An alanine in a helix of the target sits among the residues of this binding site, offering both a small nonpolar surface and a backbone available for hydrogen bonding. The target is an SseB protein N-terminal domain-containing protein from Actinomycetes, and the binder is a nanobody. Every structure and every outcome described here is computed, not measured.

Target sequence: MRQQARANPGQWIYSIDPDIGDPNGQVPGWAIRGGYPTTPDGQIDTRGYRANPNYRPGPRTLGLPRPTNRVERALELAATGYGPKENLLRALADAELCMLTVPGQPGHVLVADEAGRSMLVGYTSPTRVPAGTSYLQVPVRTLLPGLGGALLRLNPGTPPTVTLPGDDLVRLLGQ

Starting nanobody: QVQLQESGGGLVQPGGSLRLSCAASGTTVSDNYMGWYRQAPGKERELVASISVIDFINYAESVEGRFTISRDNVKNTLYLQMNSLKPEDTAMYYCRDFDSNSWGQGTQVTVSS

Predicted structure:
């Protein structure tokens, strides 16, 4: 900010969310944290800060755990409105999810029914799985028969925890 | 045309609870990034809670653990359950649809003994 203030005296200097890839390109208004006015001699007037009431924090500002794969990056962007949901769906289509296993039961898919709804629960990487629990990595495409009319909940217990309609994947991948 | 109508505000004692509702028309609550804001007298409007299109939820630090945002896709309604209310929660509460940049008219919440 101080270098920008020296270059732009008498103007506003904006603080932009770090999840914007090119801060010198098009920056959506909701990605601007706030701004400072500058004095005619190019100094930042810190007393004049104006927060942007429309600011929507990105994943880094929220302190979300850093993504370990493409699904997790697309997920955190979709969750915060910094990327489209369609990118998450496409990343999931080509990925595996960690599905918890149950002793004495063949299989690797758990269905959780909260508030009377069918739900499949999965984890986006092994690091998200609760410690000491067994799991199998399952291609998302093999889960499609169980996703119709159901919800898909990702990463319960570790942020970002998200839920999306399974029909979104069925529509994307339906042939 | 998007219309958002808040309800459920009122006068409540500290420690009490209220449930705010935001009935929507001209938009689909489940398809949009939605939120609750509040504005106390003499202060700027601040985000209280938000819910994304994939149900990622974020709360202001001052309300985390006490407030719960949710939605009912059948009724096309956004909710804010407010528990353990404090005098500092006194404000006009607004529903917002971020994607259409639409606001409701607000509902007053007053917490006083």
């Amino acid at each position: 900010m101080r270098q920008q203030a020296r270059a732009n005296p008498g103007q506003w200097i904006y603080s932009i969310d770090p999840d914007i890839g090119d801060p010198n390109g098009q920056v959506p208004g909701w990605a601007i944290r706030g701004g400072y006015p500058t004095t005619p001699d190019g100094q930042i007037d810190t007393r004049g800060y104006r927060a942007n009431p429309n600011y929507r924090p990105g994943p880094r500002t929220l302190g979300l755990p850093r993504p370990t794969n493409r699904v997790e990056r697309a997920l955190e962007l979709a969750a915060t409105g910094y990327g489209p949901k369609e990118n998450l769906l496409r990343a999931l289509a080509d990925a595996e999810l960690c599905m918890l296993t149950v002793p004495g039961q063949p299989g690797h898919v758990l269905v959780a029914d909260e508030a009377g709804r069918s739900m499949l629960v999965g984890y986006t990487s092994p690091t998200r799985v609760p410690a000491g629990t067994s799991y199998l990595q399952v291609p998302v495409r093999t889960l499609l028969p169980g996703l119709g009319g159901a919800l898909l909940r990702l990463n319960p217990g570790t942020p970002p925890t998200v839920t999306l309609p399974g029909d979104d994947l069925v529509r994307l991948l339906g042939q | 045309q998007v219309q958002l109508q808040e309800s459920g505000g009122g006068l409540v004692q500290p420690g009490g609870s209220l449930r705010l509702s935001c009935a929507a028309s001209g938009t689909t609550v489940s398809d949009n990034y939605m939120g609750w804001y509040r504005q106390a007298p003499g202060k700027e409007r601040e985000l209280v809670a938000s819910i994304s299109v994939i149900d990622f939820i974020n709360y202001a630090e001052s309300v985390e653990g006490r407030f719960t945002i949710s939605r009912d896709n059948v009724k096309n309604t956004l909710y804010l359950q407010m528990n353990s209310l404090k005098p500092e929660d006194t404000a006009m509460y607004y529903c917002r649809d971020f994607d259409s940049n639409s606001w409701g008219q607000g509902t007053q919440v007053t917490v006083s003994s």

Numbering runs sequentially along each chain and follows no antibody scheme. The alanine is target A79, and in the starting model the nanobody's CDR2 meets it through S52, I54 and F56. Binder Y33 in CDR1 lies against target R56, T80 and G81. A target loop is also held by hydrogen bonds, from framework Y37 to the backbone of its P53 and from CDR3 residue R96 to its N54. Each candidate carries replacements in the nanobody and is compared with the parent, the best design up to that point.

We begin with F56P in CDR2, where the phenylalanine rests on a nonpolar patch made of target L62, L64, A79 and P160. The replacement is predicted to weaken binding greatly, and no reliable bound arrangement emerges. Proline removes the aromatic ring and restricts the backbone, and either effect could be responsible.

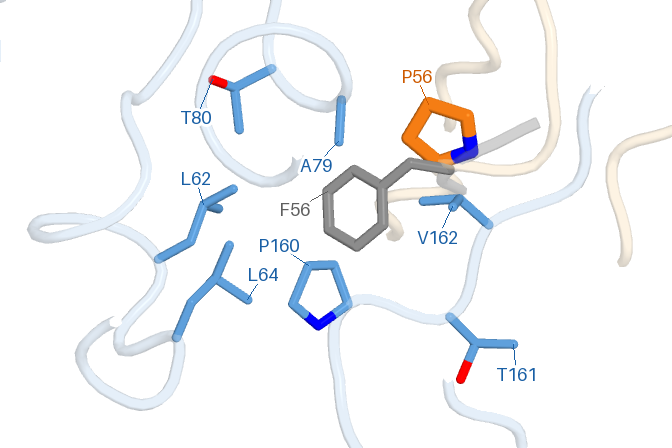
F56P laid onto the parent's pose near target L62, L64, A79 and P160, with the old side chain gray, the new one orange and target residues blue. In every panel, a dashed line is a polar contact in that particular model; the text goes by what most predictions agree on, which may be fewer bonds.

S52N changes the CDR2 serine that touches target A79 and hydrogen bonds to its backbone. This is computed to be highly unfavorable. The nanobody can no longer be placed with confidence, plausibly because an amide needs more room than a hydroxyl so close to the target's main chain.

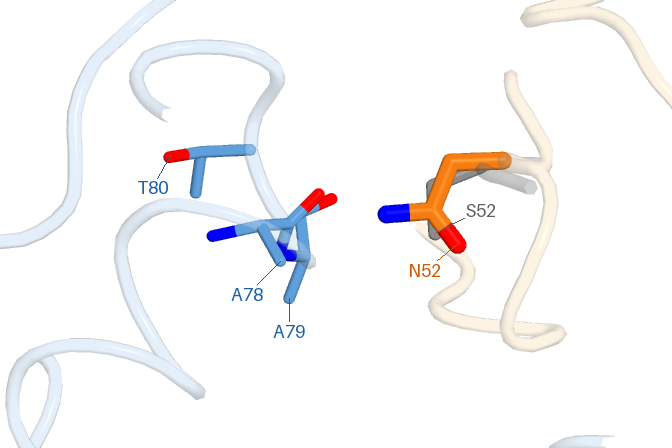
S52N laid onto the parent's pose, with target A78, A79 and T80.

In CDR3, F98Y adds a hydroxyl to a ring that only grazes target R56. The replacement is predicted to be tolerated, with essentially no change, and the parent is kept. The tyrosine does lie against R56, and binder V53 now meets target K85, but these added contacts bring no evident benefit.

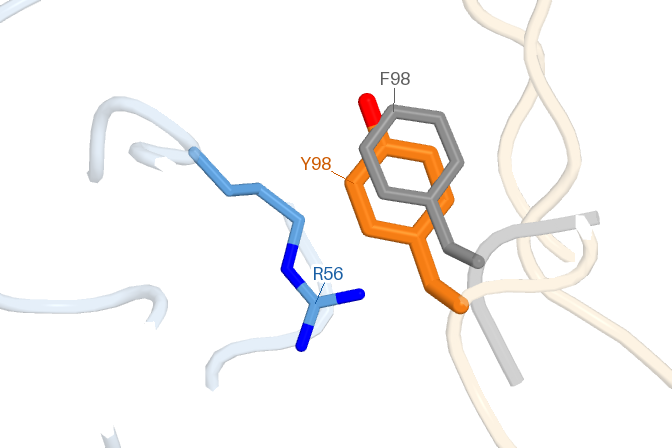
F98Y beside target R56.

F56L puts an aliphatic side chain in place of the ring that covers target L62, L64, A79 and P160. The modelled interaction gets much weaker, with no dependable pose. Leucine is hydrophobic and leaves the backbone free, so the patch probably needs the size or flat shape of phenylalanine as well as its nonpolar character.

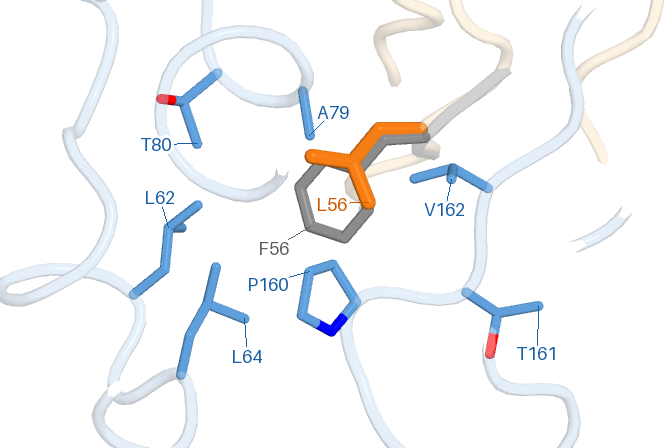
F56L laid onto the parent's pose, near target L62, L64, A79 and P160.

The next candidate carries Y33R, at the CDR1 tyrosine lying against target R56, T80 and G81. It is predicted to diminish binding sharply, and the geometry of the complex becomes uncertain. Losing the ring is a likely cause, and a positive charge near target R56 may add to the cost.

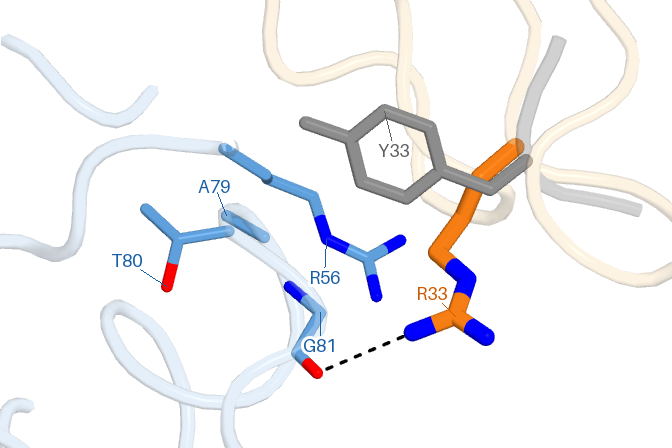
Y33R with target R56, A79, T80 and G81.

F98S exchanges the CDR3 ring that skims target R56 for a small polar side chain. This is predicted to strengthen binding greatly, and the candidate becomes the parent. S98 forms hydrogen bonds with target N54 and R56. This polar loop seems better served by a short hydrogen-bonding partner than by either aromatic residue. Tyrosine also has a hydroxyl, but holds it much farther from the backbone.

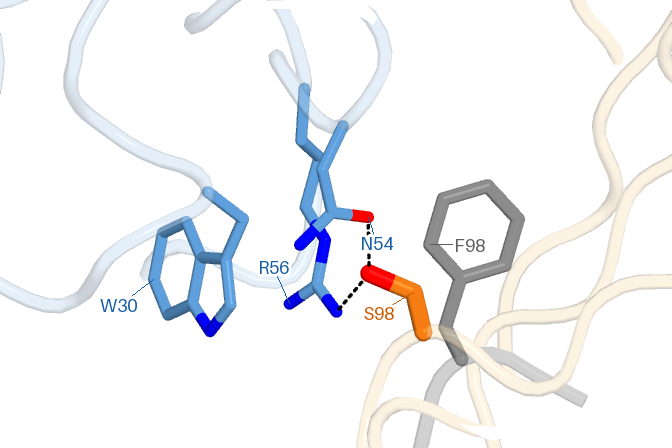
F98S with target W30, N54 and R56.

On that background, R96H alters the CDR3 arginine that touches target N54 and hydrogen bonds to it. The replacement is computed to be favorable and is carried forward. Histidine keeps both kinds of contact with N54, while binder N101 now settles against N54 and binder W103 against target P53. The shorter side chain may let neighboring residues approach the target loop. Notice that a replacement can change the interface beyond its own position.

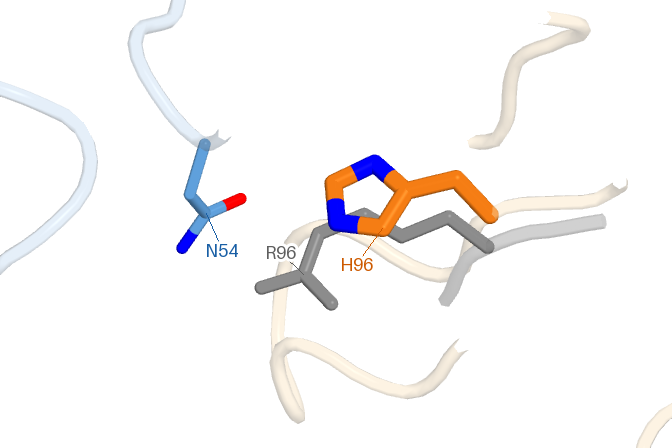
R96H beside target N54.

S52D introduces a carboxylate where the serine hydrogen bonds to the backbone of target A79. The result is predicted to be severely damaging, with no convincing bound pose. Like asparagine, aspartate is larger than serine. It also cannot donate a hydrogen bond when charged, which would matter if the partner is the backbone carbonyl.

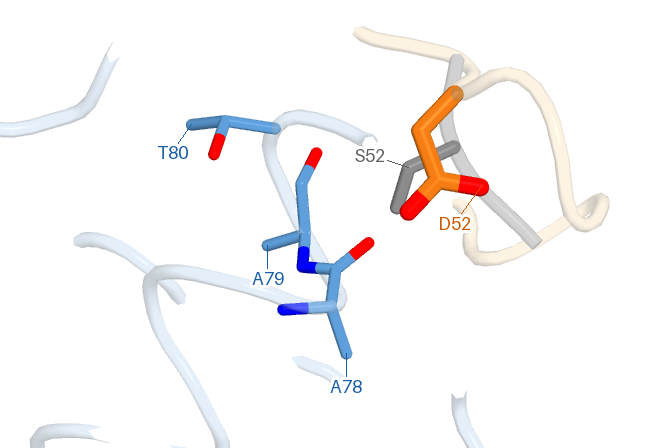
S52D with target A78, A79 and T80.

Now consider S52L together with S98Q. In the parent, S52 bonds to the backbone of target A79, and S98 to target N54 and R56. The modelled interaction becomes far weaker, and no trustworthy contacts can be read from it. Earlier results make position 52 a suspect, but the effect of the longer glutamine cannot be separated from that of the leucine.

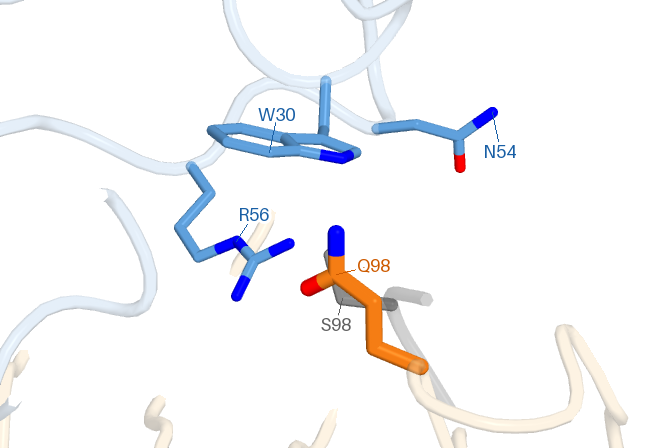
S98Q with target W30, N54 and R56.

I54V and D55Q change neighbors in CDR2. The isoleucine sits among target A78, A79, K85, V162 and L164 and makes a backbone-to-backbone hydrogen bond with T163, while the aspartate only brushes T161 and T163. The pair is predicted to boost binding, and both replacements pass into the parent. V54 keeps the isoleucine's contacts, including the backbone bond, and Q55 now rests on target T163. Valine may fit the pocket more comfortably, or the longer, neutral glutamine may suit the strand better. Neither can be given the credit alone.

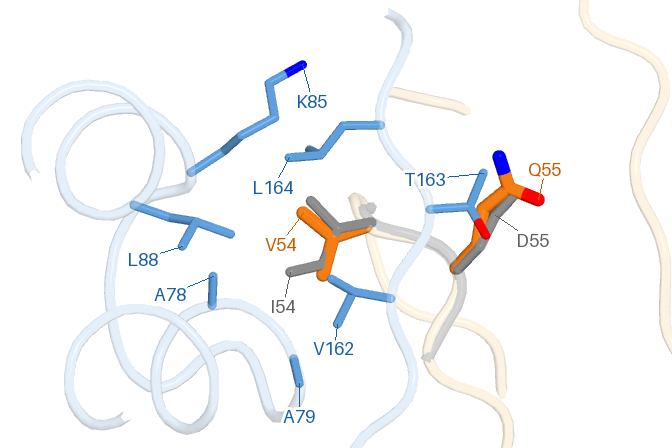
I54V and D55Q with target A78, A79, K85, V162, T163 and L164.

Q55E returns a negative charge to the position that lies on target T163. Predicted binding is about the same, so the parent keeps its glutamine. The glutamate makes only glancing contact with target T161 and T163, much as aspartate did. This suggests that neither neutrality nor the closer contact with T163 contributes much here.

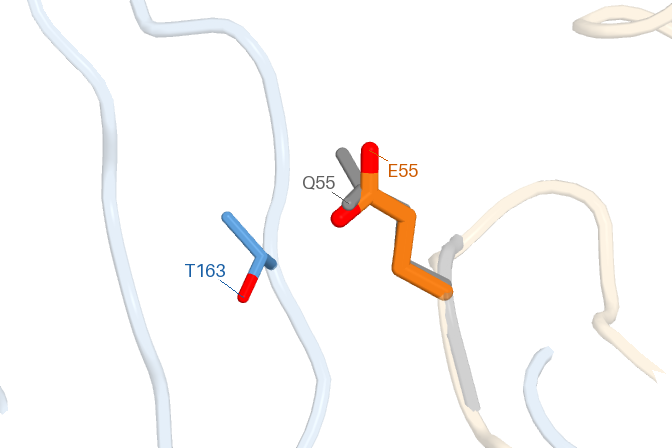
Q55E beside target T163.

Y33G removes the side chain that, in the current parent, leans on target R56 and T80. It is computed to be strongly unfavorable, leaving the nanobody without a well-defined placement. Glycine adds no charge, so the loss of tyrosine's packing is the simplest explanation shared with Y33R, although a more flexible CDR1 could also contribute.

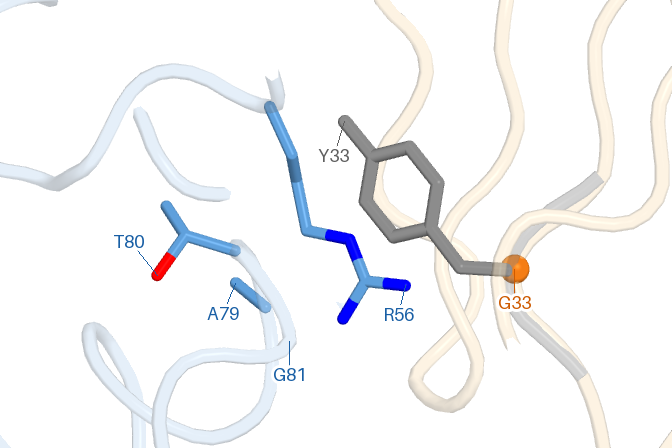
Y33G laid onto the parent's pose, with target R56, A79, T80 and G81.

V54F brings an aromatic ring to the position surrounded by target A78, A79, K85, V162 and L164 and bonded through its backbone to T163. Binding is predicted to weaken drastically, and the model settles on no reliable complex. A pocket that accepts isoleucine and valine is probably too small for phenylalanine. Crowding there could also pull the paired backbones apart.

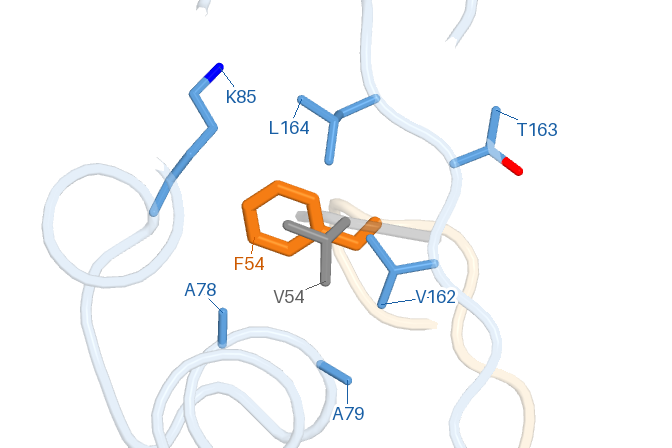
V54F with target A78, A79, K85, V162, T163 and L164.

With F56R, a long charged side chain replaces the ring that now contacts target L62, A79 and P160. This is predicted to be very damaging. The binder's new arginine still touches A79, but loses L62 and P160. As with leucine, the likely problem is a poor match to a surface that the ring covers well, here compounded by placing a charge against nonpolar groups.

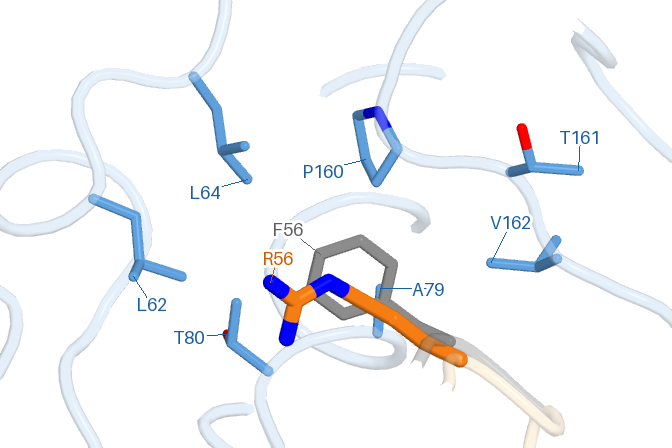
F56R near target L62, L64, A79 and P160.

Y33L and S52T are tried together, changing the tyrosine on target R56 and T80 and the serine bonded to the backbone of A79. The modelled interaction gets much weaker, and its geometry is unresolved. Both replacements look mild, since leucine keeps hydrophobic bulk and threonine keeps a hydroxyl. The missing ring, the added methyl group or both could be at fault.

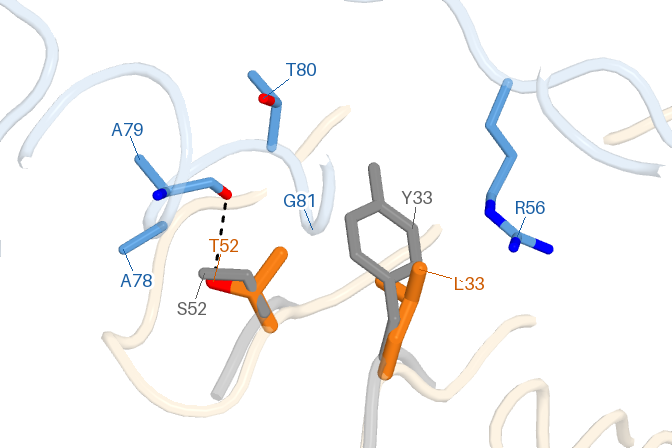
Y33L and S52T with target R56, A78, A79, T80 and G81.

Another candidate combines Q55R with S98L. The parent's glutamine lies on target T163, and its serine hydrogen bonds to target R56. Together the replacements are predicted to diminish binding greatly, with no credible pose. Leucine cannot supply the serine's side-chain hydrogen bond, which fits the earlier preference at position 98, but the arginine may carry a cost of its own.

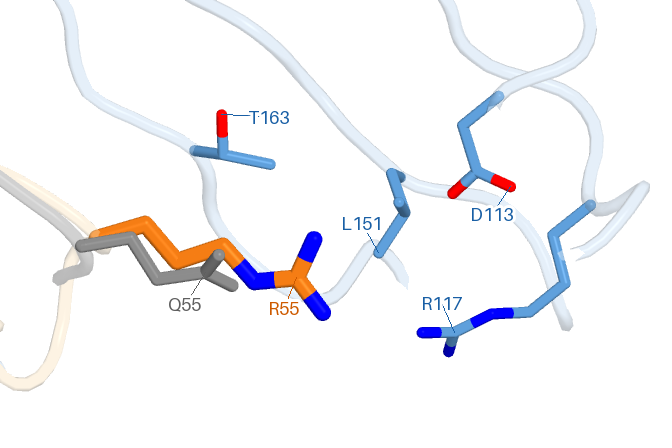
Q55R with target D113, R117, L151 and T163.

S52F and N101Y place aromatic rings where the serine bonds to the backbone of target A79 and the CDR3 asparagine touches target N54. The combination is computed to be highly unfavorable, and the binding mode is left undetermined. A clash at position 52 would agree with every other enlargement tried there, so we learn little about tyrosine at 101.

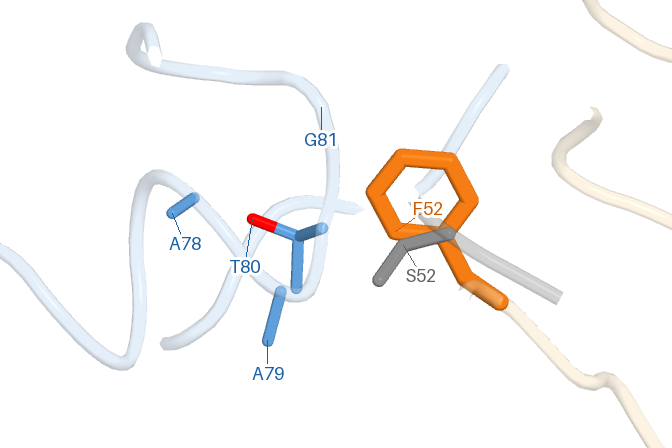
S52F with target A78, A79, T80 and G81.

F56V is paired with D99E. The phenylalanine covers target L62, A79 and P160, and the CDR3 aspartate forms a salt bridge with target R56. This candidate is predicted to weaken binding by a wide margin. Valine reaches only A79, and the glutamate holds no stable contact with the target despite keeping the charge. Binder Y33 gains contact with target G81, but Q55 leaves target T163, and H96 loses both its packing and its hydrogen bond with target N54. Such widespread changes suggest that the nanobody shifts on the site, though the blame cannot be divided between the replacements.

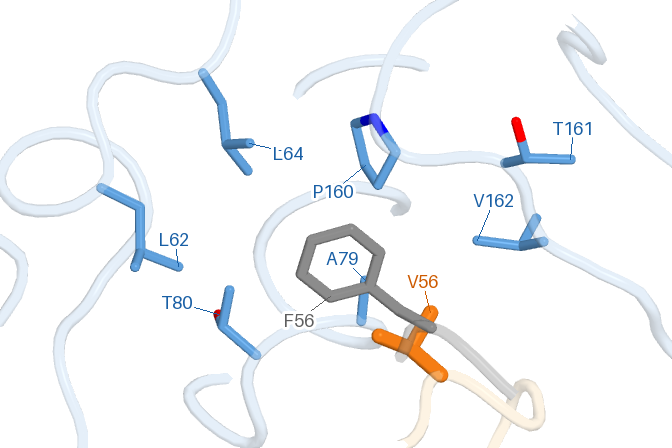
F56V near target L62, L64, A79 and P160.

The best design overall carries F98S, R96H, I54V and D55Q. It is predicted to bind much more strongly than the starting nanobody, and its interface is modelled with confidence.

Its sequence is: QVQLQESGGGLVQPGGSLRLSCAASGTTVSDNYMGWYRQAPGKERELVASISVVQFINYAESVEGRFTISRDNVKNTLYLQMNSLKPEDTAMYYCHDSDSNSWGQGTQVTVSS

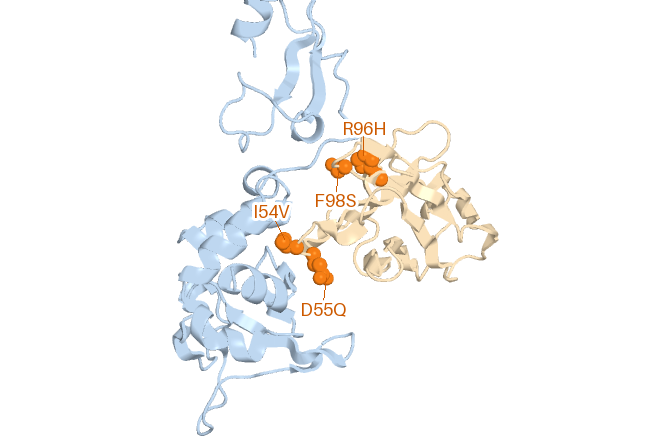
The whole final complex, with the target pale blue, the binder pale orange and the side chains that differ from the start as orange spheres.

For this target, the predictions favor a CDR2 closely fitted around target A79. That means serine at binder position 52 to bond with the target backbone, a branched aliphatic residue such as valine at 54 to fill the pocket while its backbone pairs with target T163, and phenylalanine at 56 to cover target L62 and P160. In CDR1, they favor tyrosine at 33 against target R56 and T80. Binder position 55 is more permissive, with glutamine and glutamate scoring alike.

Opposite target N54 and R56, the predictions favor compact polar residues in CDR3: histidine at 96 and, above all, serine at 98, alongside the retained D99 salt bridge and N101 contact. They argue against enlarging binder position 52, putting an aromatic ring at 54 or 98, and giving up the rings at 33 and 56.